Target, a bacterial VapC family toxin from a type II toxin-antitoxin system: MIVFDTDHVNILQIGRGEQFAALMSRMENSVDRHFTTTIITVEEHMRGWLASIRRAKTTSQQIAPYSQLTNLVHFFQGWQLLPFDVEAAERFNDLRRSRIRVGTQDLKIASIALTHDALLITANERDFERVPGLQIEDWRWAT

Starting nanobody, numbered sequentially: QVQLVESGGGLVQPGRSLRLSCAASGYTLSYYFNAWYRQAPGKQRELVASINANGNINYADSVKGRFTISRDNGKNTVYLQMNSLKPEDTAVYYCNVGLLRYWGQGTQVTVSS

Structure prediction before any mutation:
Amino acid sequence: MIVFDTDHVNILQIGRGEQFAALMSRMENSVDRHFTTTIITVEEHMRGWLASIRRAKTTSQQIAPYSQLTNLVHFFQGWQLLPFDVEAAERFNDLRRSRIRVGTQDLKIASIALTHDALLITANERDFERVPGLQIEDWRWAT
Amino acid sequence: QVQLVESGGGLVQPGRSLRLSCAASGYTLSYYFNAWYRQAPGKQRELVASINANGNINYADSVKGRFTISRDNGKNTVYLQMNSLKPEDTAVYYCNVGLLRYWGQGTQVTVSS
Repeated sequence: MIVFDTDHVNILQIGRGEQFAALMSRMENSVDRHFTTTIITVEEHMRGWLASIRRAKTTSQQIAPYSQLTNLVHFFQGWQLLPFDVEAAERFNDLRRSRIRVGTQDLKIASIALTHDALLITANERDFERVPGLQIEDWRWAT
Repeated sequence: QVQLVESGGGLVQPGRSLRLSCAASGYTLSYYFNAWYRQAPGKQRELVASINANGNINYADSVKGRFTISRDNGKNTVYLQMNSLKPEDTAVYYCNVGLLRYWGQGTQVTVSS
């Protein structure tokens, strides 16, 4: 099982450039074809647009952020989304008790990936290396 | 259920043009990532061109300036215009929707003198 972090999901959403081409090549050549992301990544993508709707002073200012939410829903429709369930929450609490210095959202992503014994694909190797037992790779570069 | 039907393949001489079409049913193509892939005999399938929901386009270096991807939302169809065809473009061409999720059956393109 492969889990894409938010940074890699962003590259796929943009859909062009050298990092997109490299990421697509790595996916095409991967033996493990079980590509997933997490509900935490969905939350992170939604947060900015929900804030924009709340800040809007006019109905017309709401059109763009609602359009972006619509596009986001369609984008994630094709994904297997991994939940933050009881097992993930228990791993999250264990990692926090071990005083792992990783941001709360990243620690949730790591906990989900550990629950599934998944390979996490991320641009943030430095932070995720601190998580015991987590397998990580960066797919922004051609092999 | 998504169905993708490719058409427009054939045998052509080097330097000629072909236009591939991928008609979709069951999904609105403009909401999703759309791509053309190709697979030559004995080779791995490779990305040729893509267009996402926002209209962002990507091309393989080997086809830049010769191939053009486009989408007609009214016909729910994605196209690949292939100009200045070379023998190296000989492959089965596949339509893809949803980042490797849905595939057509493929259409053969053969470029030979």

All structures and binding effects here are computed, not measured, and may be mistaken.

## Round 1

Problem: Would F33Q/N54Y/N56D make the binder hold the target more firmly?

Solution: No, the predicted hold is far weaker. Originally, binder Phe33 rests against target Phe20 and Met24, while binder Asn54 and Asn56 hydrogen-bond to target Asn71 and the Ile14 backbone, respectively. The variant has no reliable modelled placement, so blame cannot be divided among the swaps.

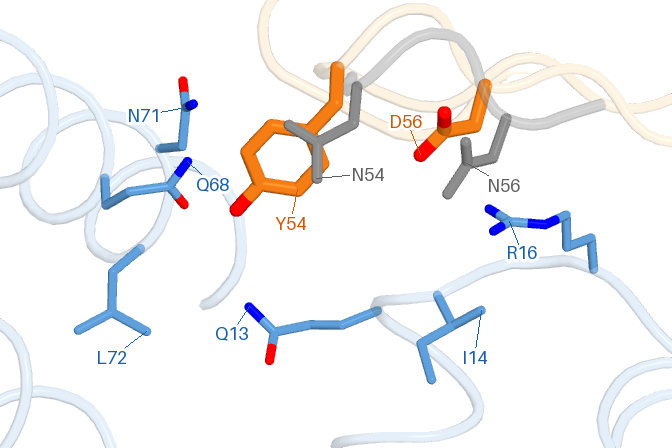
N54Y/N56D near target Ile14, Arg16 and Asn71, with old side chains gray, new ones orange and target residues blue. Dashes in these pictures mark polar contacts in a single prediction; the text follows the consensus of the predictions, so the two can differ.

## Round 2

Problem: Could S50Y/N52Y/L99Y weaken the interaction?

Solution: Yes, a large loss is predicted. Binder Asn52 normally hydrogen-bonds to the target backbone at Gln13 and Ile14, and binder Leu99 meets target Leu12, Met24 and Phe75. Three tyrosines may crowd this surface, but no dependable structure confirms that.

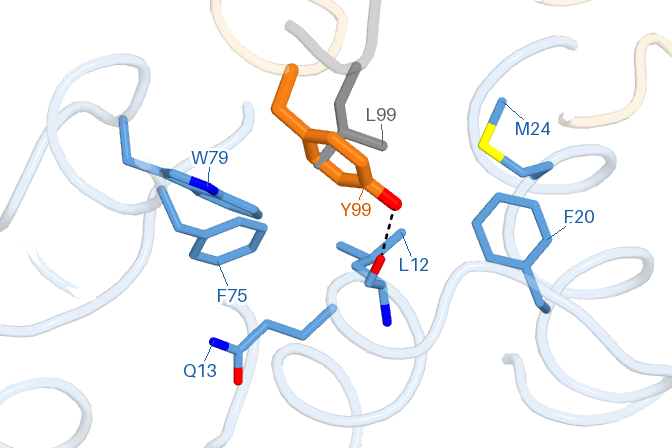
L99Y near target Leu12, Met24 and Phe75.

## Round 3

Problem: How does N56D/I57E/L100K affect affinity?

Solution: Predicted affinity falls sharply. Binder Leu100 lies against target Met24, Met27 and Glu28, and binder Asn56 bonds to target backbone. Adding three charges may disturb these contacts, though the variant cannot be placed reliably.

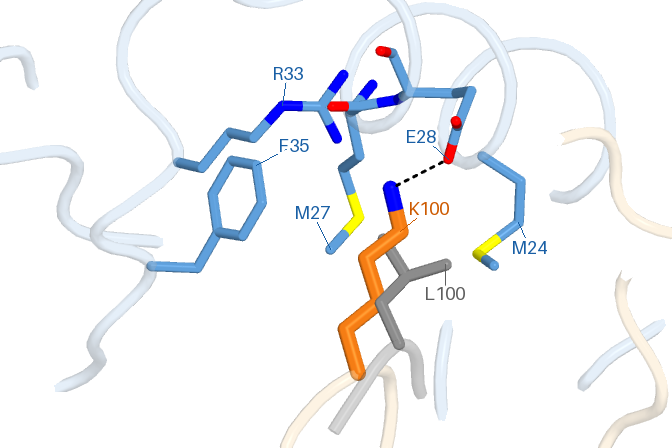
L100K near target Met24, Met27 and Glu28.

## Round 4

Problem: L99F/L100F improves on the parent sequence: agree or disagree?

Solution: Agree, it is predicted to bind better. Binder Phe99 keeps target Leu12 and Met24 and trades Phe75 for Met27 and Trp79, while binder Phe100 retains the leucine's partners. The larger rings plausibly fill this hydrophobic patch better, outweighing lost hydrogen bonds to target Gln77 and Asn71. Both swaps enter the parent sequence.

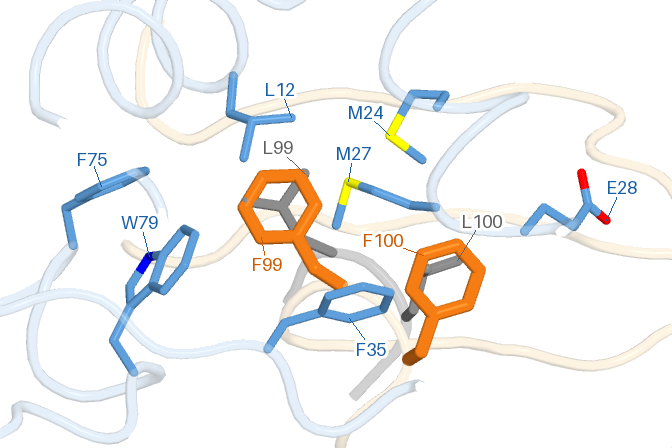
L99F/L100F near target Leu12, Met24, Met27 and Trp79.

## Round 5

Problem: Is I57V/F100T/R101H predicted to be the better binder?

Solution: No, it is predicted to be comparable. Binder Thr100 leaves target Met24, Met27 and Glu28 for Phe35, while binder His101 gains a hydrogen bond to the target's Gly78 backbone. Binder Val57 stays peripheral. Gains may offset losses, and the parent sequence stands.

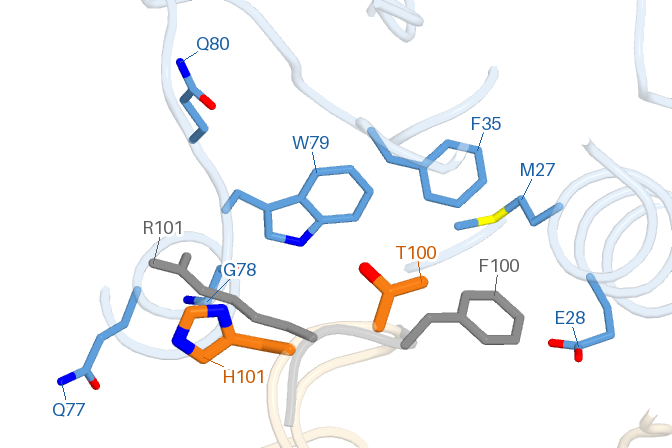
F100T/R101H near target Met27, Phe35 and Gly78.

## Round 6

Problem: Would N52R/N58L/F99V give a firmer grip?

Solution: No, the computed grip is much looser. The swaps replace binder Asn52, bonded to target Gln13, and binder Asn58, which touches target Phe20. Valine may also be too small for the hydrophobic patch, but the new contacts are uncertain.

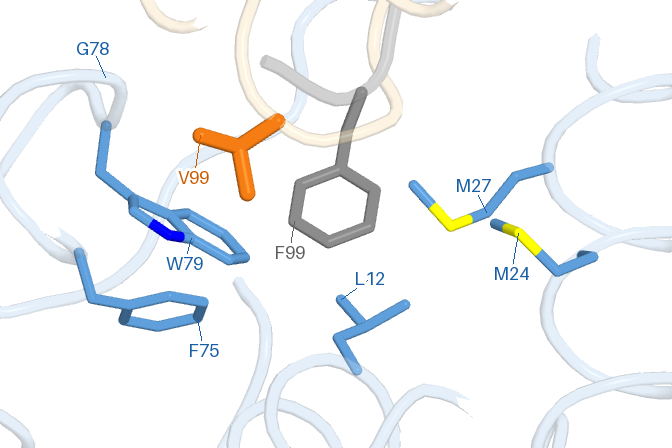
F99V near target Leu12, Met24, Met27 and Trp79.

## Round 7

Problem: Could F33R/N52D/I57Q/N58W weaken binding?

Solution: Yes, severe weakening is expected. No trustworthy complex emerges. Arginine seems ill-suited to replace binder Phe33 against the nonpolar target Phe20 and Met24, and aspartate lacks the hydrogen-bond donor of binder Asn52.

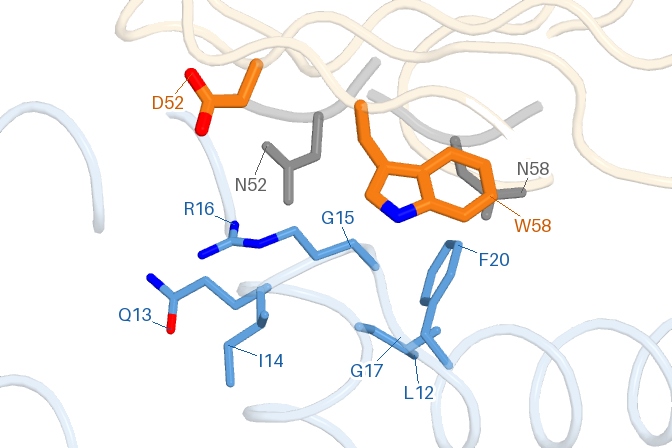
N52D/N58W near target Gln13, Arg16 and Phe20.

## Round 8

Problem: What does Y31W/S50F/N56E/G98S do to affinity?

Solution: Predicted affinity decreases. Yet every new side chain finds a partner: binder Trp31 and Ser98 hydrogen-bond to target His74 and Gly78, respectively, binder Phe50 meets target Phe20, and binder Glu56 forms a salt bridge with target Arg16. However, binder positions 52 and 56 lose their bonds to target backbone, and binder Asn58 leaves target Phe20. Those contacts may matter more than the new ones.

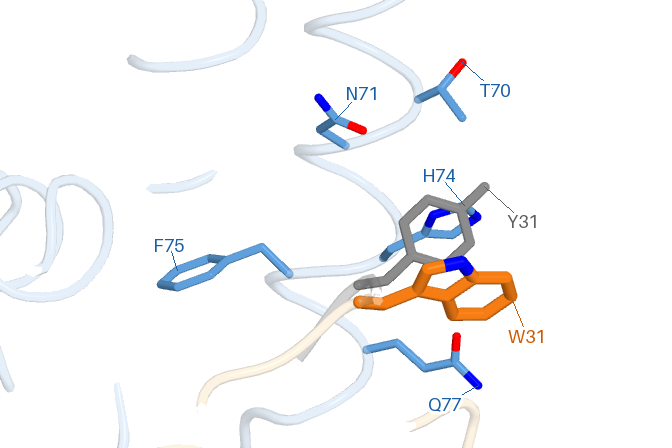
Y31W near target His74 and Gln77.

## Round 9

Problem: Is N52Y/N54F/N56R/I57R predicted to bind better?

Solution: No, it is predicted to be far worse. Binder Asn52 and Asn56, which bond to the target backbone at Gln13 and Ile14, both give way to bulky residues. These may not fit so near the backbone, although their placement is unresolved.

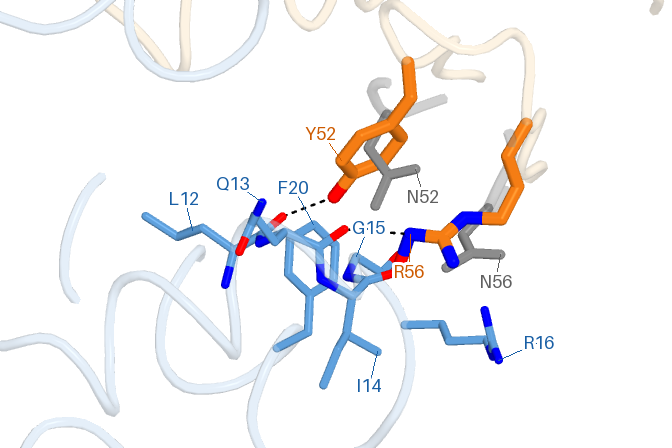
N52Y/N56R near target Gln13, Ile14 and Arg16.

## Round 10

Problem: Would the binder hold on more firmly with Y31R/F33Y/N54A/F99Y?

Solution: No, less firmly, as modelled. Binder Arg31 shifts from target His74 to Gln77, and binder Ala54 only grazes the surface. Binder Tyr33 and Tyr99 keep the phenylalanines' partners, so contacts alone explain little. Burying hydroxyls among hydrophobic side chains is one possible cost.

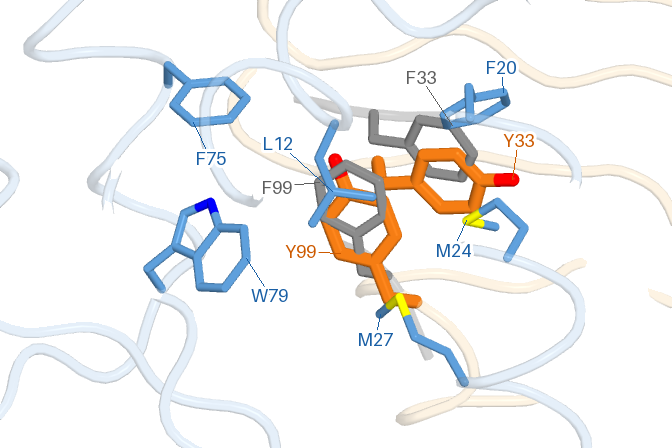
F33Y/F99Y near target Leu12, Phe20, Met24 and Trp79.

## Round 11

Problem: Could Y31Q/F33W/N52T/N54L loosen the complex?

Solution: Yes, the predicted loss is large. With no credible arrangement to inspect, we can only infer causes. Threonine may not reproduce binder Asn52's bond to target Gln13, and tryptophan may be too big against target Phe20 and Met24.

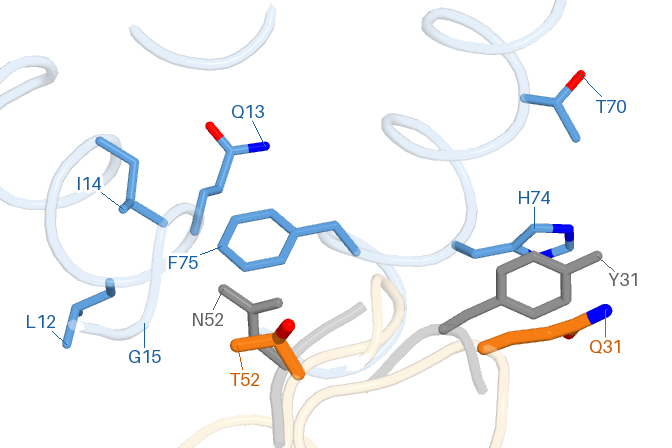
Y31Q/N52T near target Gln13, Ile14 and His74.

## Round 12

Problem: How does affinity respond to N56Q/I57A/R101K?

Solution: Computed affinity drops steeply. Of the three replaced binder residues, only Asn56 makes a steady contact, with the target's Ile14 backbone. Glutamine's extra carbon could misplace the amide, but the modelled complex is too uncertain to tell.

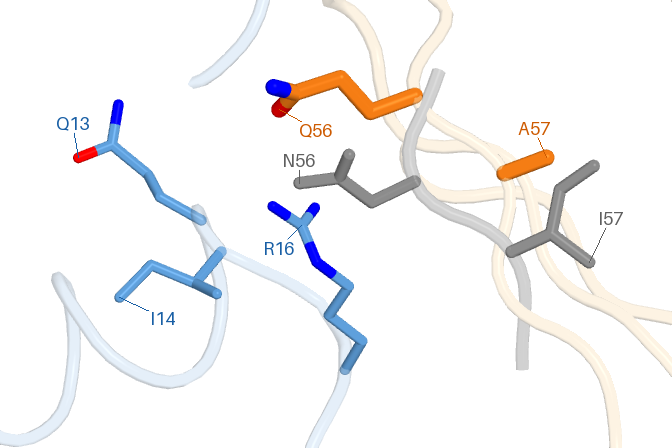
N56Q/I57A near target Gln13, Ile14 and Arg16.

## Round 13

Problem: Y31R/Y32F/N54I beats the parent sequence: agree or disagree?

Solution: Agree, stronger binding is predicted. Binder Arg31 hydrogen-bonds to target His74 and lies along Gln77, while binder Phe32 stays against target Gly78. Binder Ile54 settles onto target Asn71, which the asparagine only brushes. That closer fit may help, though no swap is isolated. All three carry forward.

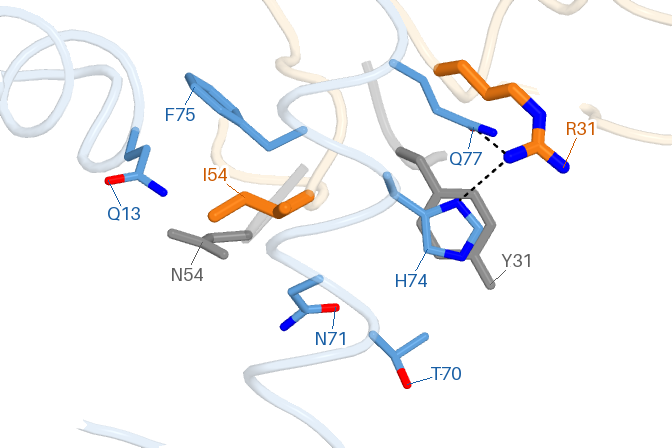
Y31R/N54I near target Asn71, His74 and Gln77.

## Round 14

Problem: Is F33I/A53G/N58Y/G98N predicted to be the better binder?

Solution: Yes, it is predicted to be better. Binder Tyr58 covers target Phe20 and Ala21, where asparagine meets Arg16 and Phe20. Binder Ile33 keeps target Phe20 but loses Met24, binder Gly53 gives up target Phe75, and binder Asn98 makes little contact. The new ring may compensate, as may binder Asn52's regained bond to target Ile14. All four swaps join the parent sequence.

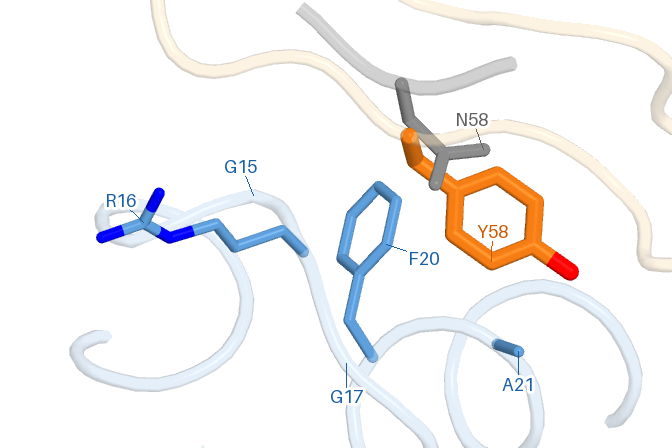
N58Y near target Arg16, Phe20 and Ala21.

## Round 15

Problem: Would R31N/I54N/Y58F/N98D tighten the hold?

Solution: No, a far weaker hold is predicted. Binder Asn54 draws away from target Asn71, binder Asn52 switches its bond from target Ile14 to Leu12, and binder Arg45 loses a salt bridge with target Glu28. Yet binder Asn31 and Phe58 both gain partners, so contacts do not fully explain so large a drop.

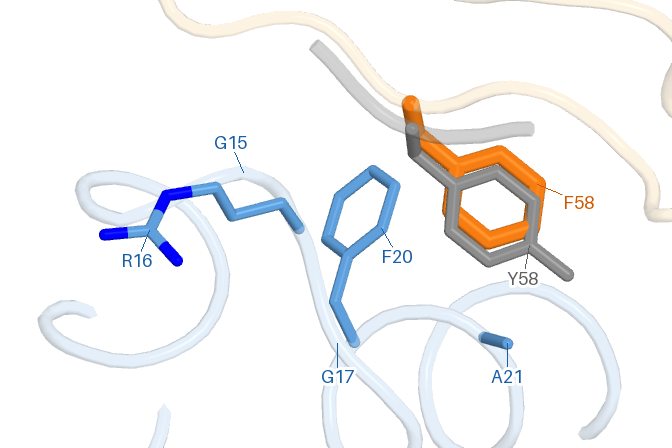
Y58F near target Arg16, Phe20 and Ala21.

## Round 16

Problem: Could I54S/I57V weaken the interaction?

Solution: Yes, it is expected to. Binder Ser54 scarcely reaches target Asn71, and binder Asn56 loses contact with target Arg16. Binder Val57 remains marginal, as in the comparable variant of round 5, so losing Ile54 seems the likelier cause.

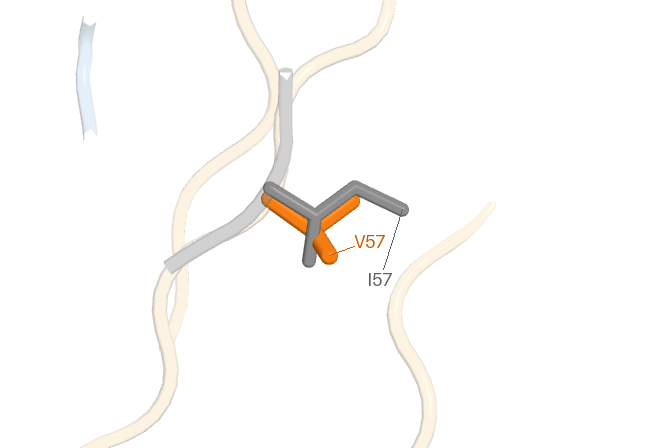
I57V, with no target residue near enough to draw.

## What the predictions favor

The best design comes from round 14 and is predicted to bind far better than the start. It carries Y31R/Y32F/F33I/A53G/N54I/N58Y/G98N/L99F/L100F.

Final sequence: QVQLVESGGGLVQPGRSLRLSCAASGYTLSRFINAWYRQAPGKQRELVASINGIGNIYYADSVKGRFTISRDNGKNTVYLQMNSLKPEDTAVYYCNVNFFRYWGQGTQVTVSS

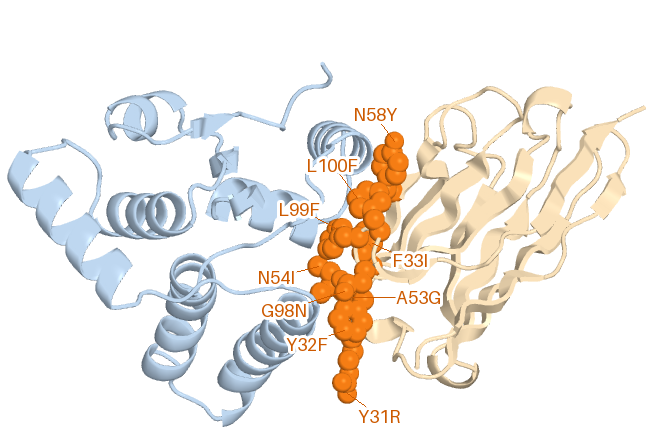
The final complex, with the target pale blue, the binder pale orange and changed side chains as orange spheres.

The predictions favor a hydrophobic center. Binder Phe99 and Phe100 together cover target Leu12, Met24, Met27, Phe75 and Trp79, although threonine at 100 is tolerated in one combination. Binder Ile33 and Tyr58 give target Phe20 nonpolar and aromatic partners.

Around that center, they favor binder Ile54 over small polar residues against target Asn71. Binder Arg31 and Phe32 meet target His74, Gln77 and Gly78, while the binder's framework Tyr37 and Arg45 engage target Glu28.

They also favor keeping binder Asn52 and Asn56, short amides that bond to the target backbone at Gln13 and Ile14. Every variant replacing either fares worse, though always alongside other swaps. With the same caution, they argue against polar or oversized residues at binder position 33, valine or tyrosine at 99, and new contacts gained at the expense of those backbone bonds.